# Designing a nanobody against nickel superoxide dismutase

The target is nickel superoxide dismutase from a Gammaproteobacteria bacterium.

Target sequence: MIDIKKIKAHCDIPCAIYDTMPAQYQALSVIRFLDLINEISNSLDDPENLAKLVRLIDQKEVHAVNAKNEITTIWGDYFKEPQISKYPEIHEITHSIMIAASKCKQSLDRQNGLDLLKNINQFSEIFWATKDMETELKTVPYEPKLEVVCPK

Starting nanobody, numbered sequentially like the target: EVQLVESGGGLVQPGGSLRLSCAASGFTISKYAIAWFRQAPGKEREGVSGISIYYGNTYYADSVKGRFTISSDNAKNTVYLQMNSLRPEDTAVYYCARGRRILRIPLPIEEFDYWGKGTLVTVSS

All structures and binding effects here are computed estimates, not measurements.

## Trial 1

What happens to predicted affinity when the binder's Arg104, in CDR3, changes to Lys?

Result: Predicted affinity falls.

Arg104 hydrogen-bonds to the backbone of target Lys86 and rests against target Tyr87. Lysine keeps the Tyr87 contact but loses the bond and puts its positive charge near Lys86, which probably explains the drop. The starting design remains the current lead.

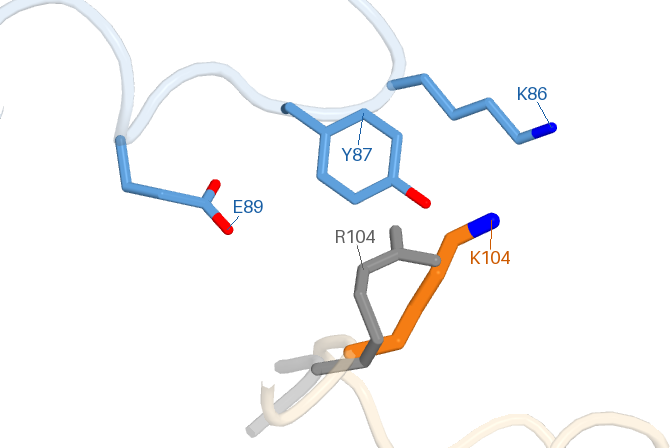
Arg104 to Lys near target Lys86, Tyr87 and Glu89, with the old side chain gray, the new one orange and target residues blue. In every panel, a dashed line is a polar contact in that particular model; only those that persist from model to model count as bonds in the text.

## Trial 2

How does changing Ile105 to Lys, in the binder's CDR3, affect the modelled bound state?

Result: Its predicted stability is about the same.

Neither side chain makes steady contact with the target, so the new charge seems to matter little, although binder Arg104 now leans on target Lys86. Ile105 stays.

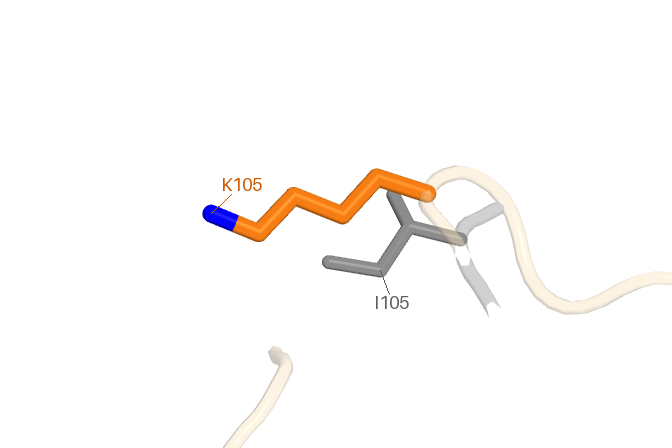
Ile105 to Lys, with no target residue close enough to draw.

## Trial 3

Does changing Lys31 to Asp, in the binder's CDR1, gain or lose predicted affinity?

Result: Neither; predicted affinity is roughly level.

Lys31 lies against target Leu137 and forms a salt bridge with target Glu147. Aspartate keeps neither contact, suggesting that they contribute little, perhaps because water competes well for exposed charges. The current lead keeps Lys31.

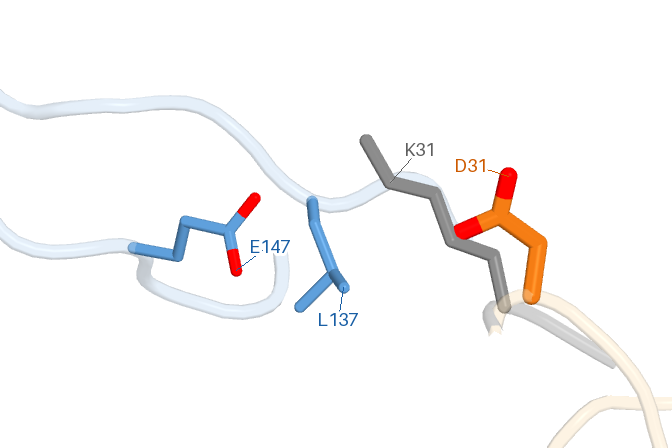
Lys31 to Asp, with target Leu137 and Glu147.

## Trial 4

With Ile102 changed to Phe in CDR3, is the nanobody predicted to be a stronger or weaker binder?

Result: A stronger one, by prediction.

Both residues sit against the target's helical Glu125 and Ile126, but the broad ring probably covers that surface better. Binder Tyr54 gains a hydrogen bond to target Glu147. Binder Arg101 gains one to target Thr135, while packing less against Glu125. The Phe102 design becomes the current lead.

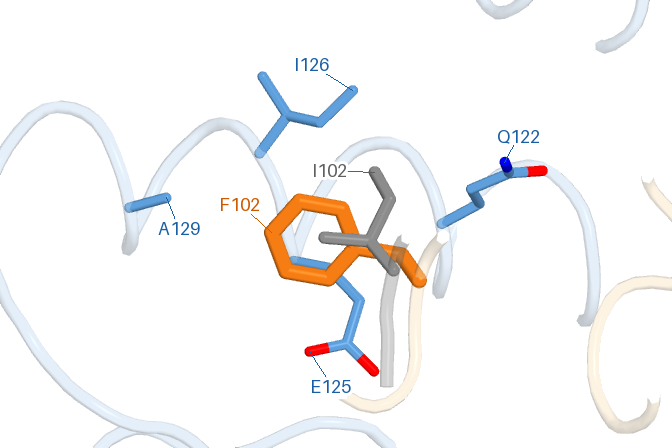
Ile102 to Phe, with target Gln122, Glu125, Ile126 and Ala129.

## Trial 5

Is the binder with Tyr54 changed to Ser, in CDR2, predicted to outperform the current lead?

Result: No, it is predicted to underperform.

Tyr54 reaches the target's strands, contacting Leu137 and hydrogen-bonding to Glu147. Serine has a hydroxyl but apparently lacks the reach, and only grazes target Lys118. Binder Lys31 also loses its salt bridge, and binder Tyr55 its bond to the backbone of target Asn121. Tyr54 stays.

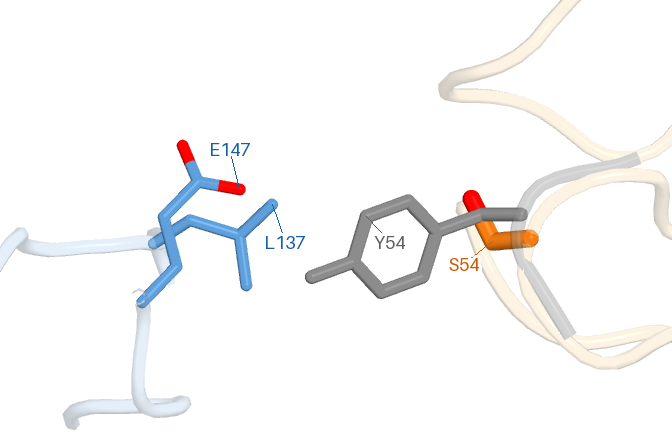
Tyr54 to Ser, with target Leu137 and Glu147.

## Trial 6

Does changing the binder's Tyr55 to Arg, in CDR2, hurt predicted binding?

Result: Yes, predicted binding suffers greatly.

Tyr55 lies along target Lys118, Asn121, Gln122 and Glu125, hydrogen-bonding to the Asn121 backbone and to Glu125. With arginine, no reliable bound arrangement emerges. A flexible, charged chain presumably cannot replace a ring that both fits the helix and positions a hydroxyl. Tyr55 stays.

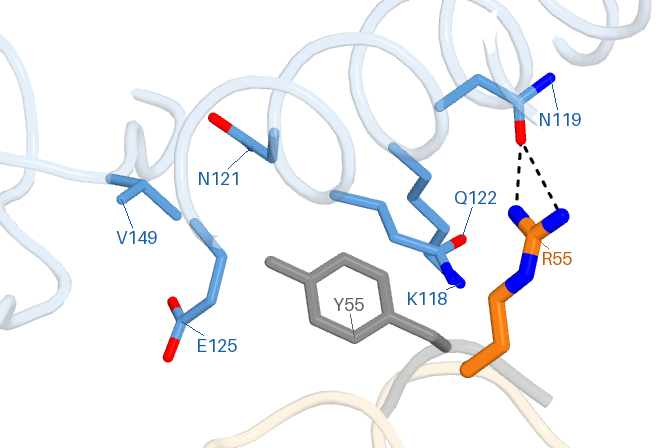
Tyr55 to Arg, with target Lys118, Asn119, Asn121, Gln122, Glu125 and Val149.

## Trial 7

What happens to predicted affinity when the binder's Arg101, in CDR3, changes to Lys?

Result: Predicted affinity falls.

Arg101 forms a salt bridge with target Glu125, hydrogen-bonds to target Thr135 and rests on target Leu137. Lysine only brushes the first two. Although binder Phe102 gains contact with target Tyr87 and Ala129, positive charge alone seems insufficient: arginine's branched tip can engage several partners at once. Arg101 stays.

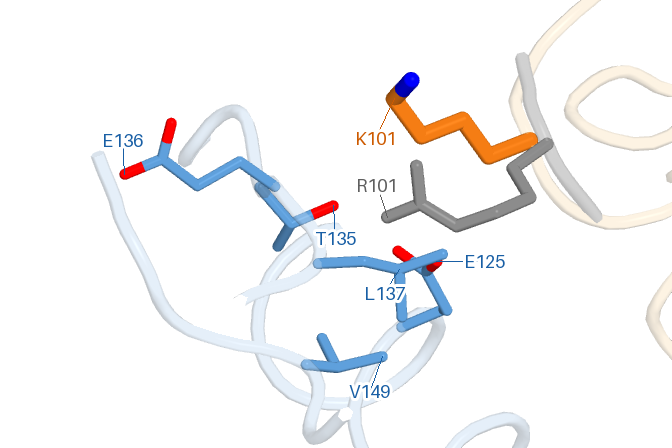
Arg101 to Lys, with target Glu125, Thr135, Glu136, Leu137 and Val149.

## Trial 8

How does changing the binder's Phe102 to Met affect the modelled bound state?

Result: It is predicted to be strongly destabilised.

The binder shifts, and residue 102 trades target Ile126 for Leu137, its backbone now bonding to target Glu125. Binder Arg101 loses its salt bridge, while binder Tyr54 and Asn57 lose their bonds to target Glu147 and Gln122. Flexible methionine may hold the loop less well than phenylalanine or branched isoleucine. Phe102 stays.

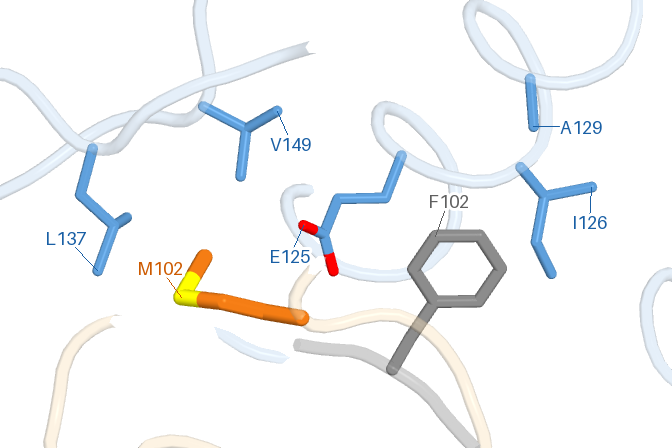
Phe102 to Met, with target Glu125, Ile126, Ala129, Leu137 and Val149.

## Trial 9

Does changing Leu103 to Trp, in the binder's CDR3, gain or lose predicted affinity?

Result: It loses a great deal of predicted affinity.

Leu103 hardly reaches target Glu89. Tryptophan hydrogen-bonds to it and also presses against target Tyr87, Glu125 and Ile126. However, binder Phe102 loses its Glu125 contact, and binder Tyr54 and Asn57 lose their bonds to target Glu147 and Gln122. The bulky ring probably competes for Phe102's space. Leu103 stays.

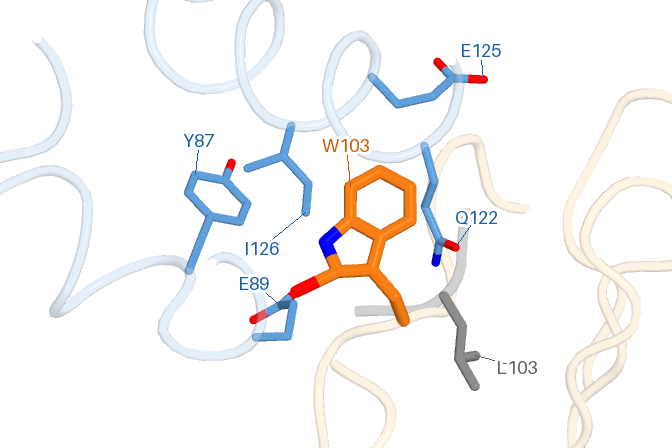
Leu103 to Trp, with target Tyr87, Glu89, Gln122, Glu125 and Ile126.

## Trial 10

With Arg101 changed to Asp, is the nanobody predicted to be a stronger or weaker binder?

Result: A much weaker one, by prediction.

The model cannot place this variant with confidence. Aspartate is probably too short to span target Glu125, Thr135 and Leu137, and it would bring negative charge toward Glu125. Together with the lysine trial, this suggests that both charge and shape matter. Arg101 stays.

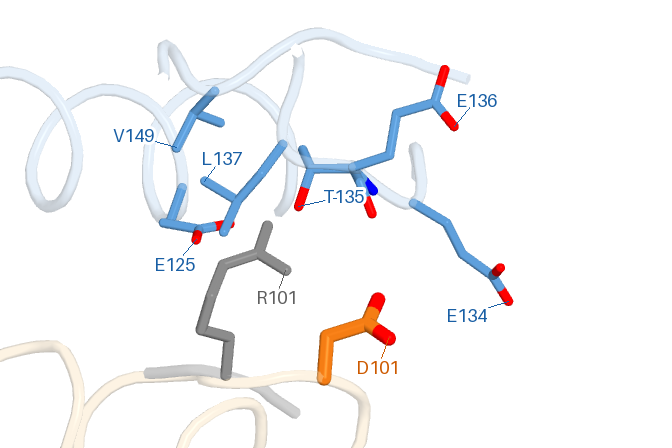
Arg101 to Asp, laid onto the earlier design's pose, with target Glu125, Glu134, Thr135, Glu136, Leu137 and Val149.

## Trial 11

Is the binder with Phe102 changed to Ala predicted to outperform the current lead?

Result: No, it is predicted to fall far short.

As with methionine, the binder moves, and residue 102 leaves target Ile126 for Leu137, with a backbone bond to target Glu125. Binder Tyr54, Tyr55 and Asn57 lose their bonds to target Glu147, Glu125 and Gln122, respectively. A substantial, fairly rigid side chain seems necessary to seat the loop. Phe102 stays.

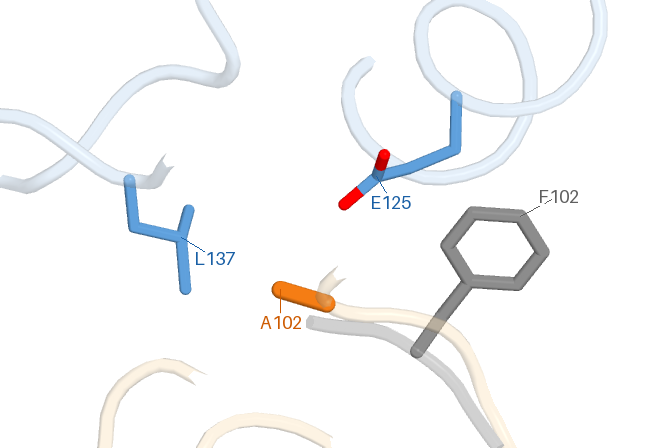
Phe102 to Ala, the old binder laid onto the new pose, with target Glu125 and Leu137.

## Trial 12

Does changing the binder's Arg104 to Pro hurt predicted binding?

Result: No, it is predicted to help.

In the current lead, Arg104 bonds to the target's Lys86 backbone, contacts Tyr87 and forms a salt bridge with Glu89. Proline merely skims Glu89, yet its neighbours gain contacts: binder Arg100 with target Ala129, binder Arg101 with target Glu125, and binder Phe102 with target Tyr87. Proline restricts the backbone and may hold CDR3 in a better-fitting shape. The design with Phe102 and Pro104 becomes the current lead.

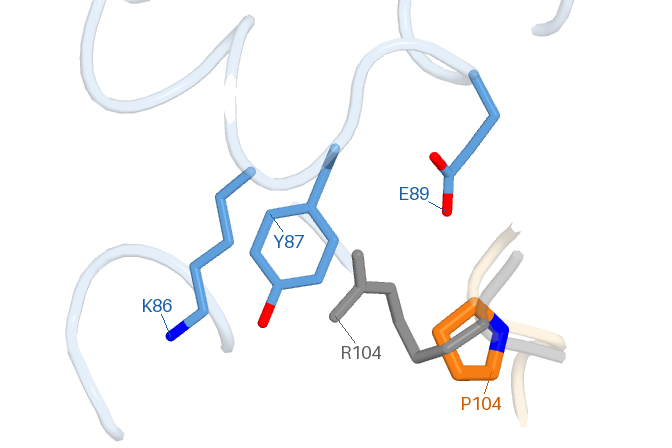
Arg104 to Pro, with target Lys86, Tyr87 and Glu89.

## Trial 13

What happens to predicted affinity when the binder's Pro104 changes to Ala?

Result: Predicted affinity falls sharply.

Alanine has no lasting target contact, and the binder repositions. Binder Arg100 leaves target Ala129 for a salt bridge with Glu134, binder Arg101 leaves target Leu137, and binder Asn57 loses its bond to target Gln122. Proline's benefit therefore seems to come from backbone restraint rather than simply from removing arginine. Pro104 stays.

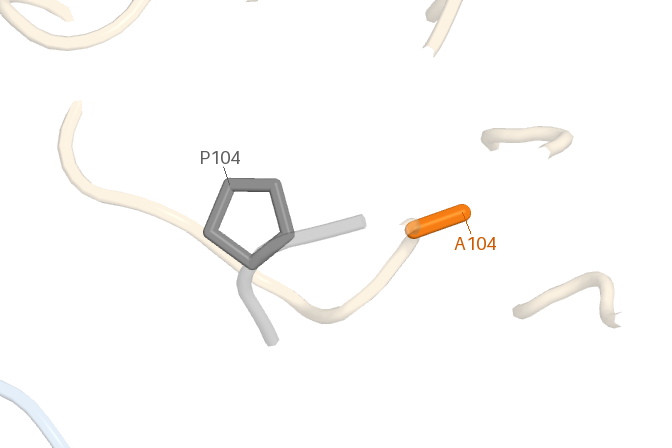
Pro104 to Ala, the old binder laid onto the new pose, with no target residue close enough to draw.

## Trial 14

How does changing the binder's Pro104 to Tyr affect the modelled bound state?

Result: It is predicted to be heavily destabilised.

Where proline sits just within reach of target Glu89, tyrosine lands on target Gln122 in a shifted complex. Binder Asn57 loses its bond to Gln122, binder Tyr54 its bond to target Glu147, and binder Tyr55 its packing against target Glu125. Bulk apparently cannot substitute for proline's restraint. Pro104 stays.

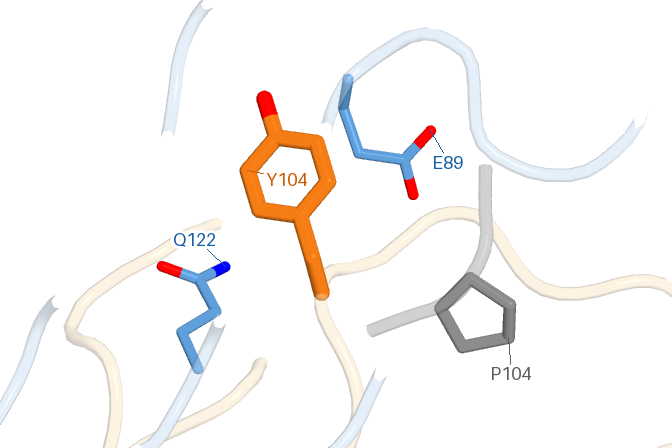
Pro104 to Tyr, the old binder laid onto the new pose, with target Glu89 and Gln122.

## Trial 15

Does changing Arg100 to Ile, in the binder's CDR3, gain or lose predicted affinity?

Result: It loses much of its predicted affinity.

Arg100 lies across target Ala129 and hydrogen-bonds to the backbone of target Met133. Isoleucine makes no persistent contact, probably because it is shorter and its side chain cannot donate a hydrogen bond. Arg100 stays.

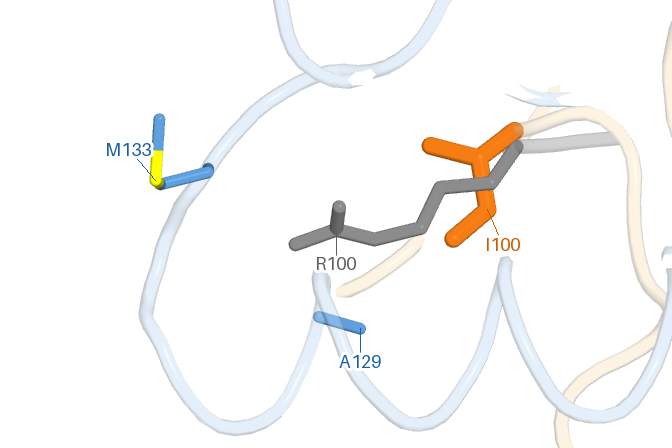
Arg100 to Ile, with target Ala129 and Met133.

## The best design

The best design comes from Trial 12 and carries two changes, Ile102 to Phe and Arg104 to Pro. It is predicted to bind far better than the starting nanobody, with a confidently modelled interface.

Final sequence: EVQLVESGGGLVQPGGSLRLSCAASGFTISKYAIAWFRQAPGKEREGVSGISIYYGNTYYADSVKGRFTISSDNAKNTVYLQMNSLRPEDTAVYYCARGRRFLPIPLPIEEFDYWGKGTLVTVSS

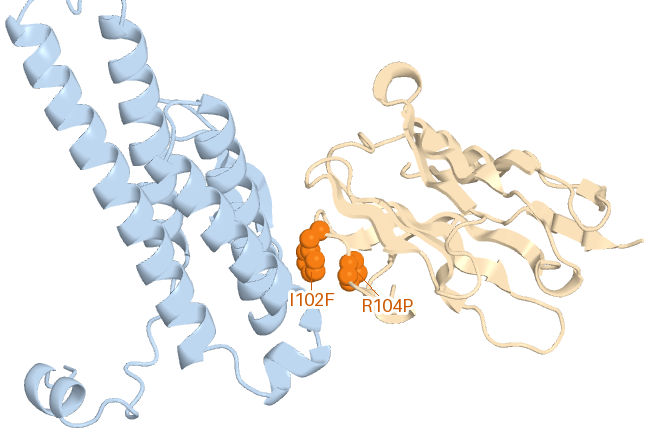
The whole final complex, target pale blue and binder pale orange, with side chains that differ from the start as orange spheres.

## What this target wants from a binder

The predictions favor a binder that grips the target helix from Lys118 to Ala129 and reaches the neighbouring strands. In CDR2, they favor tyrosine at 55 along that helix and tyrosine at 54 spanning target Leu137 and Glu147. Binder Asn57 bonds to target Gln122, though it is never varied here.

In CDR3, they favor arginine at 100 to reach the target's Met133 backbone, and arginine at 101 to link target Glu125, Thr135 and Leu137. Position 102 does best with phenylalanine against target Tyr87, Glu125, Ile126 and Ala129, and position 104 with proline, apparently to shape the loop. Positions 31 and 105 each tolerate the one substitution tried before proline is introduced.

The predictions argue against replacing either tyrosine or either arginine with residues that lose their contacts, against small or flexible residues at 102, and against tryptophan at 103. New contacts tend not to pay when they displace those already holding the binder in place.